# Reviewing a nanobody's interface with a bacterial ester cyclase

The nanobody covered a helical face of a bacterial ester cyclase, along with an adjoining hydrophobic pocket lined by strand and loop residues.

Target sequence: MLHAFYRDYIDCLNRQDWDQLGRYVAGDVRHNGRLLGLSGYRSMLVKDFEDIPDLLFKIDRLACEPPLIAARLKFDCSPKGSFLGLAINGRRISFAENVFYEVTNGKIADVFSVIDKTAIEDQIGK

Starting nanobody: EVQLVESGGGLVQPGGSLRLSCAASGFTFSRYTMGWFRQAPGQEREFVALISSRGSYTDYSDSARGRFTISRDNAKNTVYLQMNSLKPEDTGVYFCAAFNWSMFADPGDDDYWGQGTQVTVSS

Predicted structure:
């Protein structure tokens, strides 16, 4: 069931269990049209958790219609330096991600993500 | 202007070694994950090695693991690939690539690619 699969994937991310990531993510995974592969996907996540030590992926909305997963993820965290080209410098920010996944052969093979950057800009620009 | 310039390719006999270098400019090198990819004629470009922006994480294709070592020097804006125990199947054009991927990256962010350097392993 894709709901249980996705919740397990998010738990894997939040545990930072990079050795197990290949259970959920395809070896040729693409992210926003770019071929990262599993190695690139891991490296990206390692960097994100280094840049945002309090990062936590929280599922706000989830819909599954095989082969698609659609999620809205919520974040409340404190990036150390620049984030999305914005000087956050340790400020606590809250924002959402809207993301579609395509599942192929039981693994995430394509990821299409959009971040609500305007919400972050409003929080830091005031 | 972004530039990735590979060097160190050449002709080598099976069992030999080469050290590839990739000099980067025009972007903040220390914020980018770096990789090496290769392409044989008539084949798709394939992953060889990857190193995270701070150098804390590396990964290799199955064919490279144990024989190749990726490293980086952020002070010199350079990434390296030490290739040992070379085989004829390692022949191809080797590309340096730079990725500023985040789970939160803007859709418009670009990957950067070098022009490639030829590696030929001939028996």

Every structure and outcome here came from computational prediction, and none was measured in an assay. Numbering runs sequentially along each chain and follows no antibody scheme.

At the start, the binder's CDR1, CDR2 and framework met the target helix between Ser39 and Glu50. In CDR3, Trp101 and Met103 lay against target Met44, Ser102 hydrogen-bonded to target Asp48, and Phe104 occupied the pocket. Each mutant was built from, and compared with, the incumbent, the best design so far.

## F104I

The sequence containing F104I was predicted to bind the target more loosely and was dropped. Binder Phe104 had nestled among target Asp48, Ile52, Leu55, Phe75, Phe83, Phe95 and Ile115. The mutant could not be placed reliably, but a shorter, branched side chain probably fills this pocket less well.

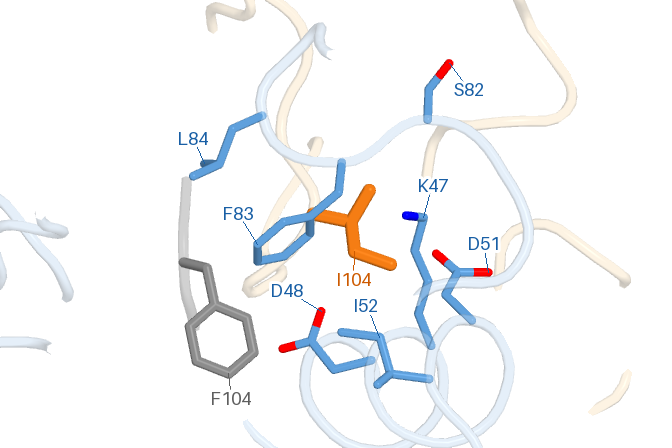
F104I laid onto the earlier pose, with the old side chain gray, the new one orange, and target residues including Asp48, Ile52 and Phe83 blue. Here and below, any dashes link polar atoms that lie close in one sampled model; the text goes by what most predictions agree on, which may be fewer bonds.

## L50Q/F104M

The L50Q/F104M mutant was expected to bind less avidly than the incumbent. Binder Leu50 had rested against target Ser39 and Ser43, while methionine replaced the rigid ring in the pocket with a flexible chain. No dependable pose emerged, and neither mutation could be blamed alone.

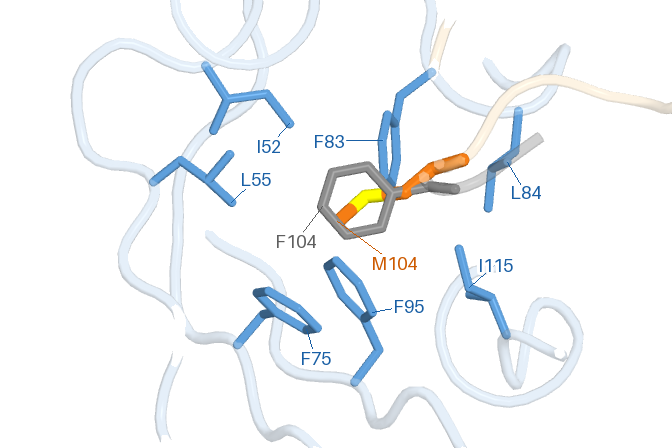
F104M among target residues including Leu55, Phe75, Phe83 and Phe95.

## W101E/S102A

The model suggested that W101E/S102A left affinity far lower than before. Binder Trp101 had covered target Leu36 and Met44, a nonpolar patch poorly suited to glutamate, and alanine lacks the hydroxyl that Ser102 offered target Asp48. Either change could have hurt, although the new contacts were too uncertain to read.

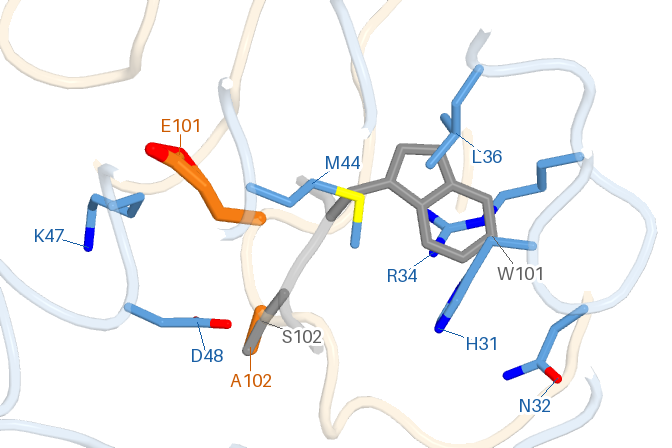
W101E/S102A beside target Leu36, Met44 and Asp48.

## F104Y/A105V

With F104Y/A105V, predicted binding was much looser. Tyrosine added a hydroxyl to the pocket-filling ring, and valine enlarged binder Ala105, which had only grazed target Asn32 and Leu84. Crowding or burial of a polar group seemed plausible, but there was no trustworthy pose to check.

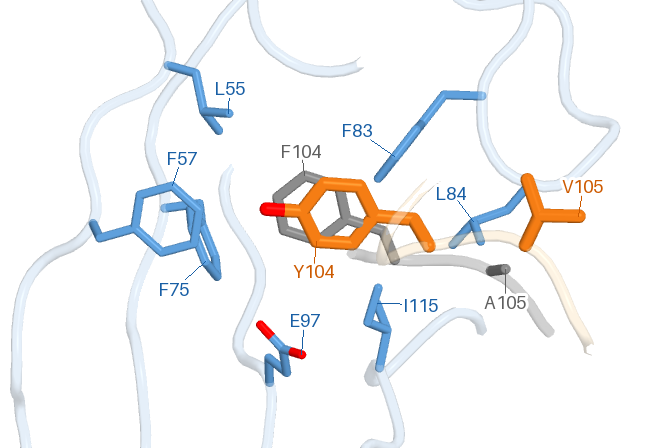
F104Y/A105V with target Phe75, Phe83, Leu84 and Ile115.

## R31D/S53G

The R31D/S53G mutant was expected to bind about as well as the incumbent and was not kept. Binder Arg31 had brushed target Lys47 and Ser82, and aspartate still only brushed Lys47. Gly53 gave up serine's faint contact with that lysine, and binder Phe104 lost its packing against target Ile52. The mutated side chains were probably too lightly engaged to matter much.

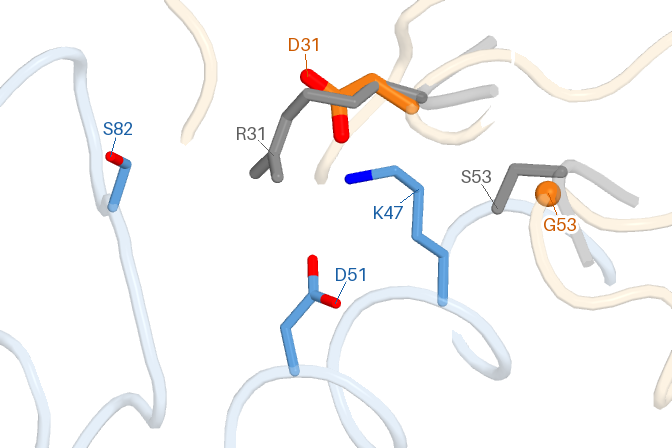
R31D/S53G near target Lys47, Asp51 and Ser82.

## D109E

D109E left modelled affinity about where it was, so the starting design stayed. Binder Asp109 had skimmed target Arg34, and glutamate found no lasting partner, consistent with a peripheral position.

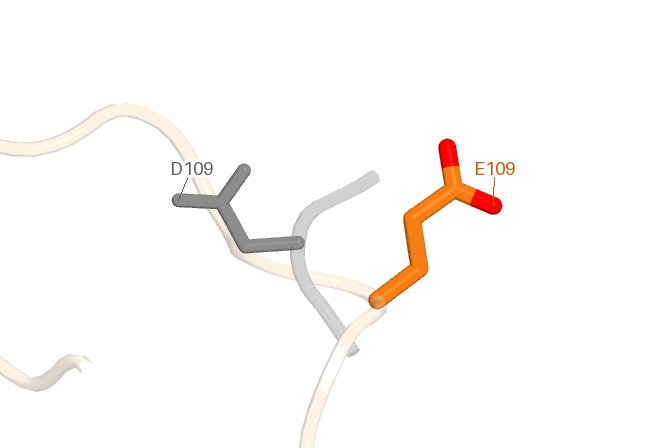
D109E with the old binder laid onto the new pose and no target residue near enough to draw.

## R54Y/D106E

The sequence containing R54Y/D106E was predicted to bind more tightly and became the incumbent. Binder Arg54 had lain against target Glu50, near the like charge of Lys80. Tyrosine kept the Glu50 contact and hydrogen-bonded to target Asp51. Binder Asp106 had lacked a steady partner, whereas glutamate, one methylene longer, formed a salt bridge with target Lys117. Either mutation could have supplied the gain.

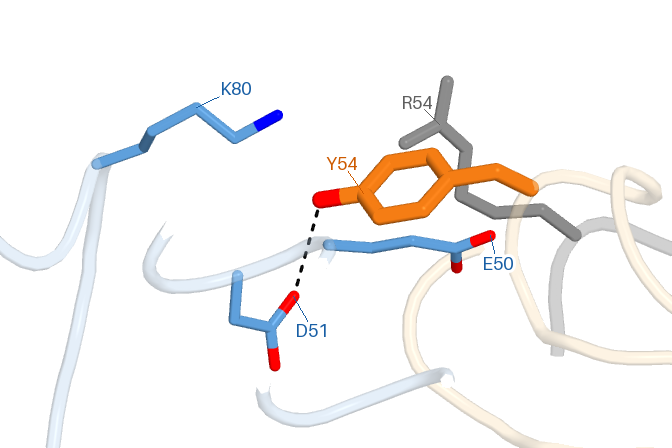
R54Y beside target Glu50, Asp51 and Lys80.

## F104Y

The F104Y mutant was expected to bind less avidly than the new incumbent. Its pose was uncertain, but the only difference was a hydroxyl, which the largely nonpolar pocket around binder Phe104 probably accommodated poorly.

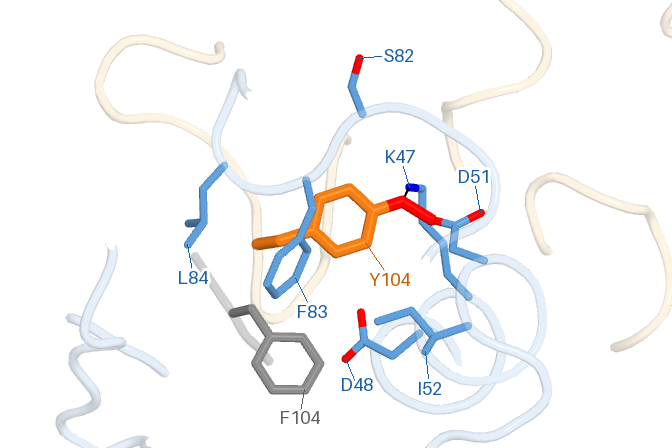
F104Y near target Asp48, Ile52, Phe83 and Leu84.

## S52T/S53P

The model suggested that S52T/S53P raised affinity, and both mutations were carried forward. Binder Ser52 had made no steady contact, while Thr52 settled against target Ser43. Binder Ser53 had only grazed target Lys47 and Glu50, while Pro53 pressed against Lys47. The added packing, perhaps helped by a stiffer loop, apparently outweighed the loss of binder Thr33's hydrogen bond to target Ser43.

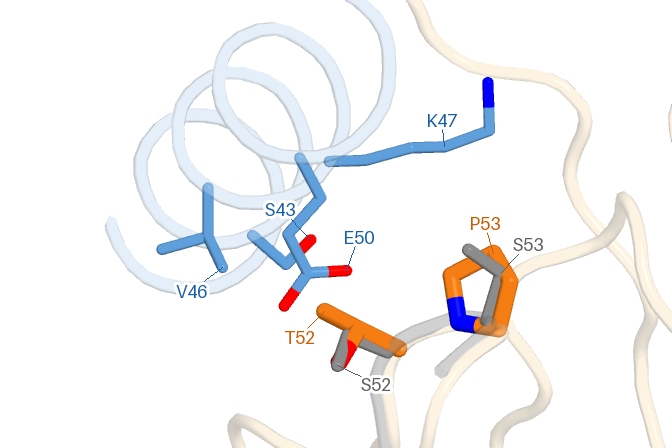
S52T/S53P with target Ser43, Val46, Lys47 and Glu50.

## S102L

The sequence containing S102L was predicted to bind far more loosely. Leucine traded serine's hydrogen bond to target Asp48 for packing against Lys47. Binder Glu106 gained contact with target Leu84, but Phe104 drew away from target Ile52 and Leu55, suggesting that bulk here also disturbed the neighboring pocket.

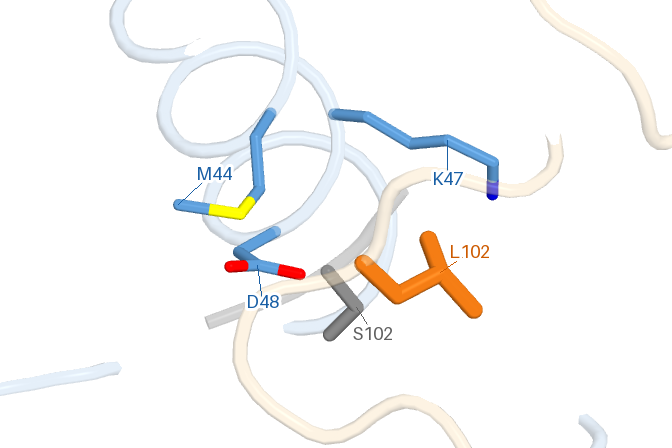
S102L beside target Met44, Lys47 and Asp48.

## R31L/S56P

The R31L/S56P mutant was expected to bind far less avidly than the incumbent. Binder Leu31 leaned on target Lys47, which arginine had only brushed, but Pro56 lost serine's hydrogen bond to target Glu50. The whole pose shifted. Binder Trp101, Met103 and Phe104 gained contacts with target Ser43, His31 and Leu84, respectively, while binder Phe47 and Leu50 left target Ser39, and Thr52 left Ser43. Proline may have unseated CDR2, although it was not tested alone.

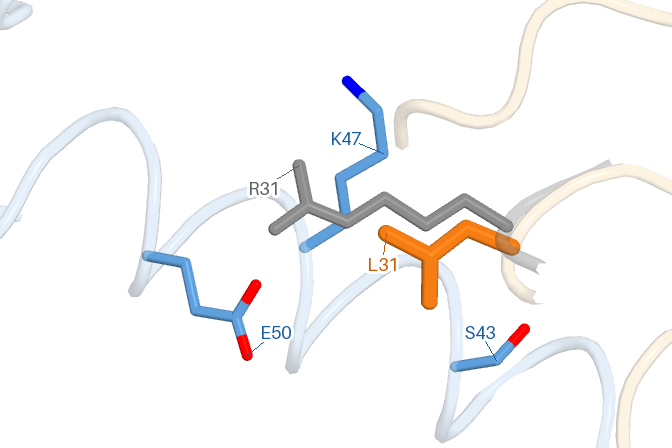
R31L near target Ser43, Lys47 and Glu50, with the old binder laid onto the new pose.

## S102Y

S102Y left computed affinity far lower than before. Tyrosine lay against target Lys47 and Asp48 without reproducing serine's hydrogen bond, and binder Tyr54 lost its packing with target Glu50. Together with S102L, this suggested that the position needed a small donor, since tyrosine's more distant hydroxyl was no substitute.

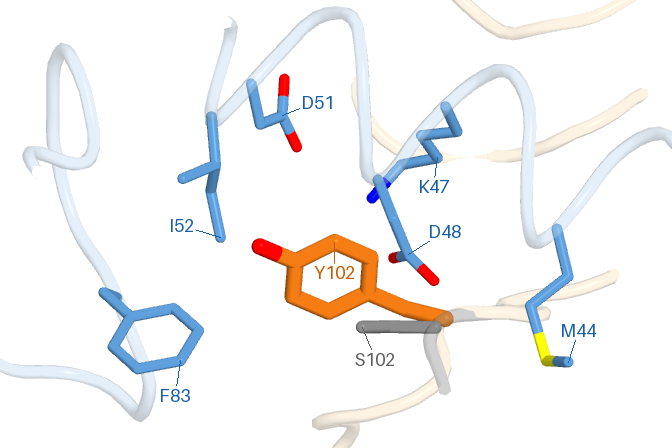
S102Y with target Met44, Lys47, Asp48 and Asp51.

## F104Y on the S52T/S53P background

In this background, F104Y loosened predicted binding sharply. Tyrosine retained target Phe83 and Ile115 and picked up Leu84, but lost Asp48, Ile52, Leu55, Phe75 and Phe95. Binder Met103 also exchanged target Tyr41 for target Phe57. The hydroxyl appeared to keep the ring from seating as phenylalanine had.

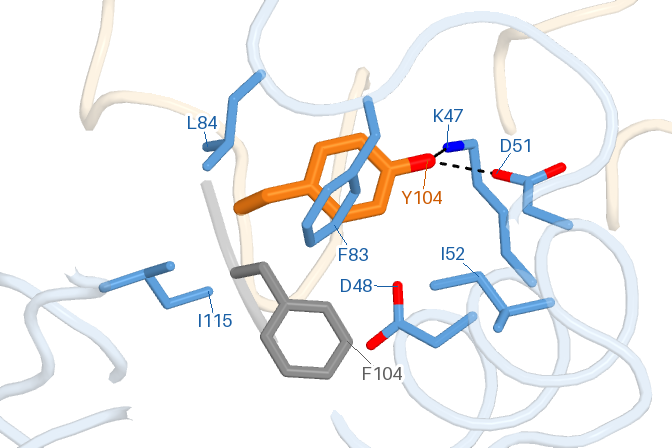
F104Y with target Ile52, Phe83, Leu84 and Ile115.

## Y54K/Y57F

The Y54K/Y57F mutant was expected to bind more avidly and replaced the incumbent. Binder Phe57 preserved tyrosine's packing against target Arg42, Ser43 and Val46 but lost its hydrogen bond to Arg42. Binder Lys54 gave up packing with target Glu50 and put a positive charge back near target Lys80. These contacts did not explain the gain, and they cautioned against crediting the earlier R54Y/D106E result to charge relief.

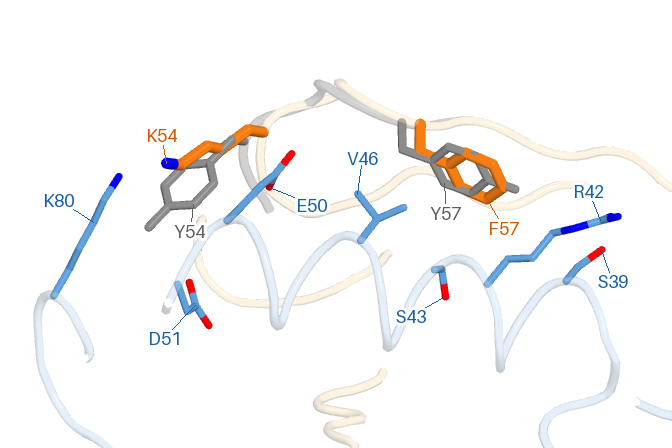
Y54K/Y57F with target Arg42, Val46, Glu50 and Lys80.

## T33I

The model suggested that T33I left affinity higher than before, and the mutation was kept. Binder Thr33, already without its hydrogen bond, had only skimmed target Ser43 and Lys47. Isoleucine fitted against both, probably because its larger nonpolar side chain closed a gap beside the helix.

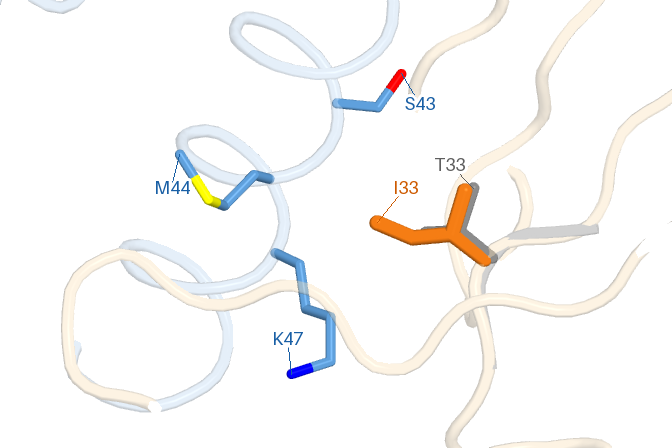
T33I beside target Ser43, Met44 and Lys47.

## L50N/A105L

The sequence containing L50N/A105L was predicted to bind about as tightly as the incumbent and was not adopted. Binder Asn50 replaced leucine's packing against target Ser39 with hydrogen bonds to that residue's backbone and to Ser43. Binder Leu105 made a backbone hydrogen bond to target Asn32, which alanine had only grazed, while binder Phe57 lost its packing with target Ser43. The new bonds may merely have repaid the lost packing and the cost of shedding water.

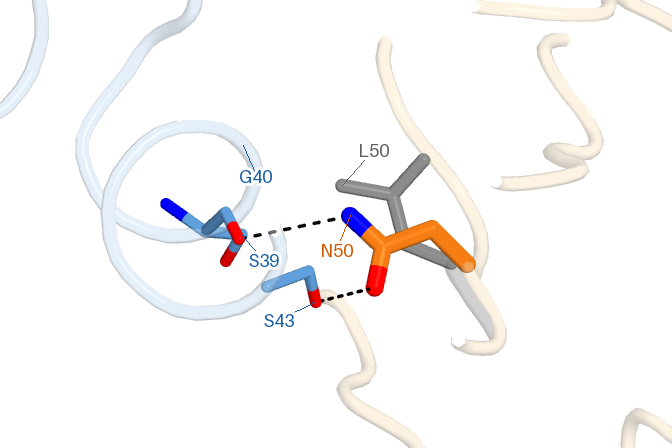
L50N near target Ser39, Gly40 and Ser43.

## T33I/S52T/S53P/R54K/Y57F/D106E

The best design carried these mutations. It had a confidently modelled interface and was predicted to bind far more tightly than the starting nanobody.

Final nanobody: EVQLVESGGGLVQPGGSLRLSCAASGFTFSRYIMGWFRQAPGQEREFVALITPKGSFTDYSDSARGRFTISRDNAKNTVYLQMNSLKPEDTGVYFCAAFNWSMFAEPGDDDYWGQGTQVTVSS

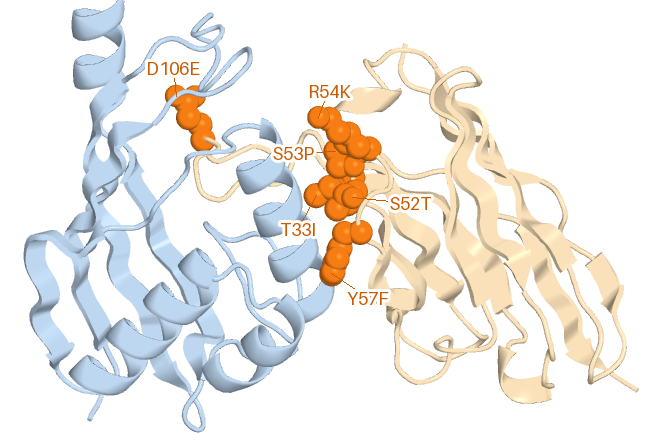
The final complex, with the target pale blue, the binder pale orange and the side chains that differ from the start as orange spheres.

## What the predictions favored

The predictions favored leaving the binder's CDR3 core intact, with phenylalanine at 104 for the pocket and a small hydrogen-bond donor, serine, at 102 for target Asp48. Trp101 and Met103 supplied nonpolar cover for target Met44, although the former was changed only in a pair and the latter never.

Gains came around that core. The clearest was isoleucine at binder position 33, against target Ser43 and Lys47, where the Thr52/Pro53 pair also added packing. Binder Glu106, reaching target Lys117, and binder Phe57, lying along the helix, each arrived in a favorable pair, so their individual value remained open, as did the best residue at 54. Mutations at 50 and 105 together, or at 109, could be tolerated without benefit.

The predictions argued against isoleucine or tyrosine at 104 and bulky residues at 102. Less directly, they disfavored methionine at 104, glutamate at 101, and proline in place of Ser56, whose hydroxyl engaged target Glu50.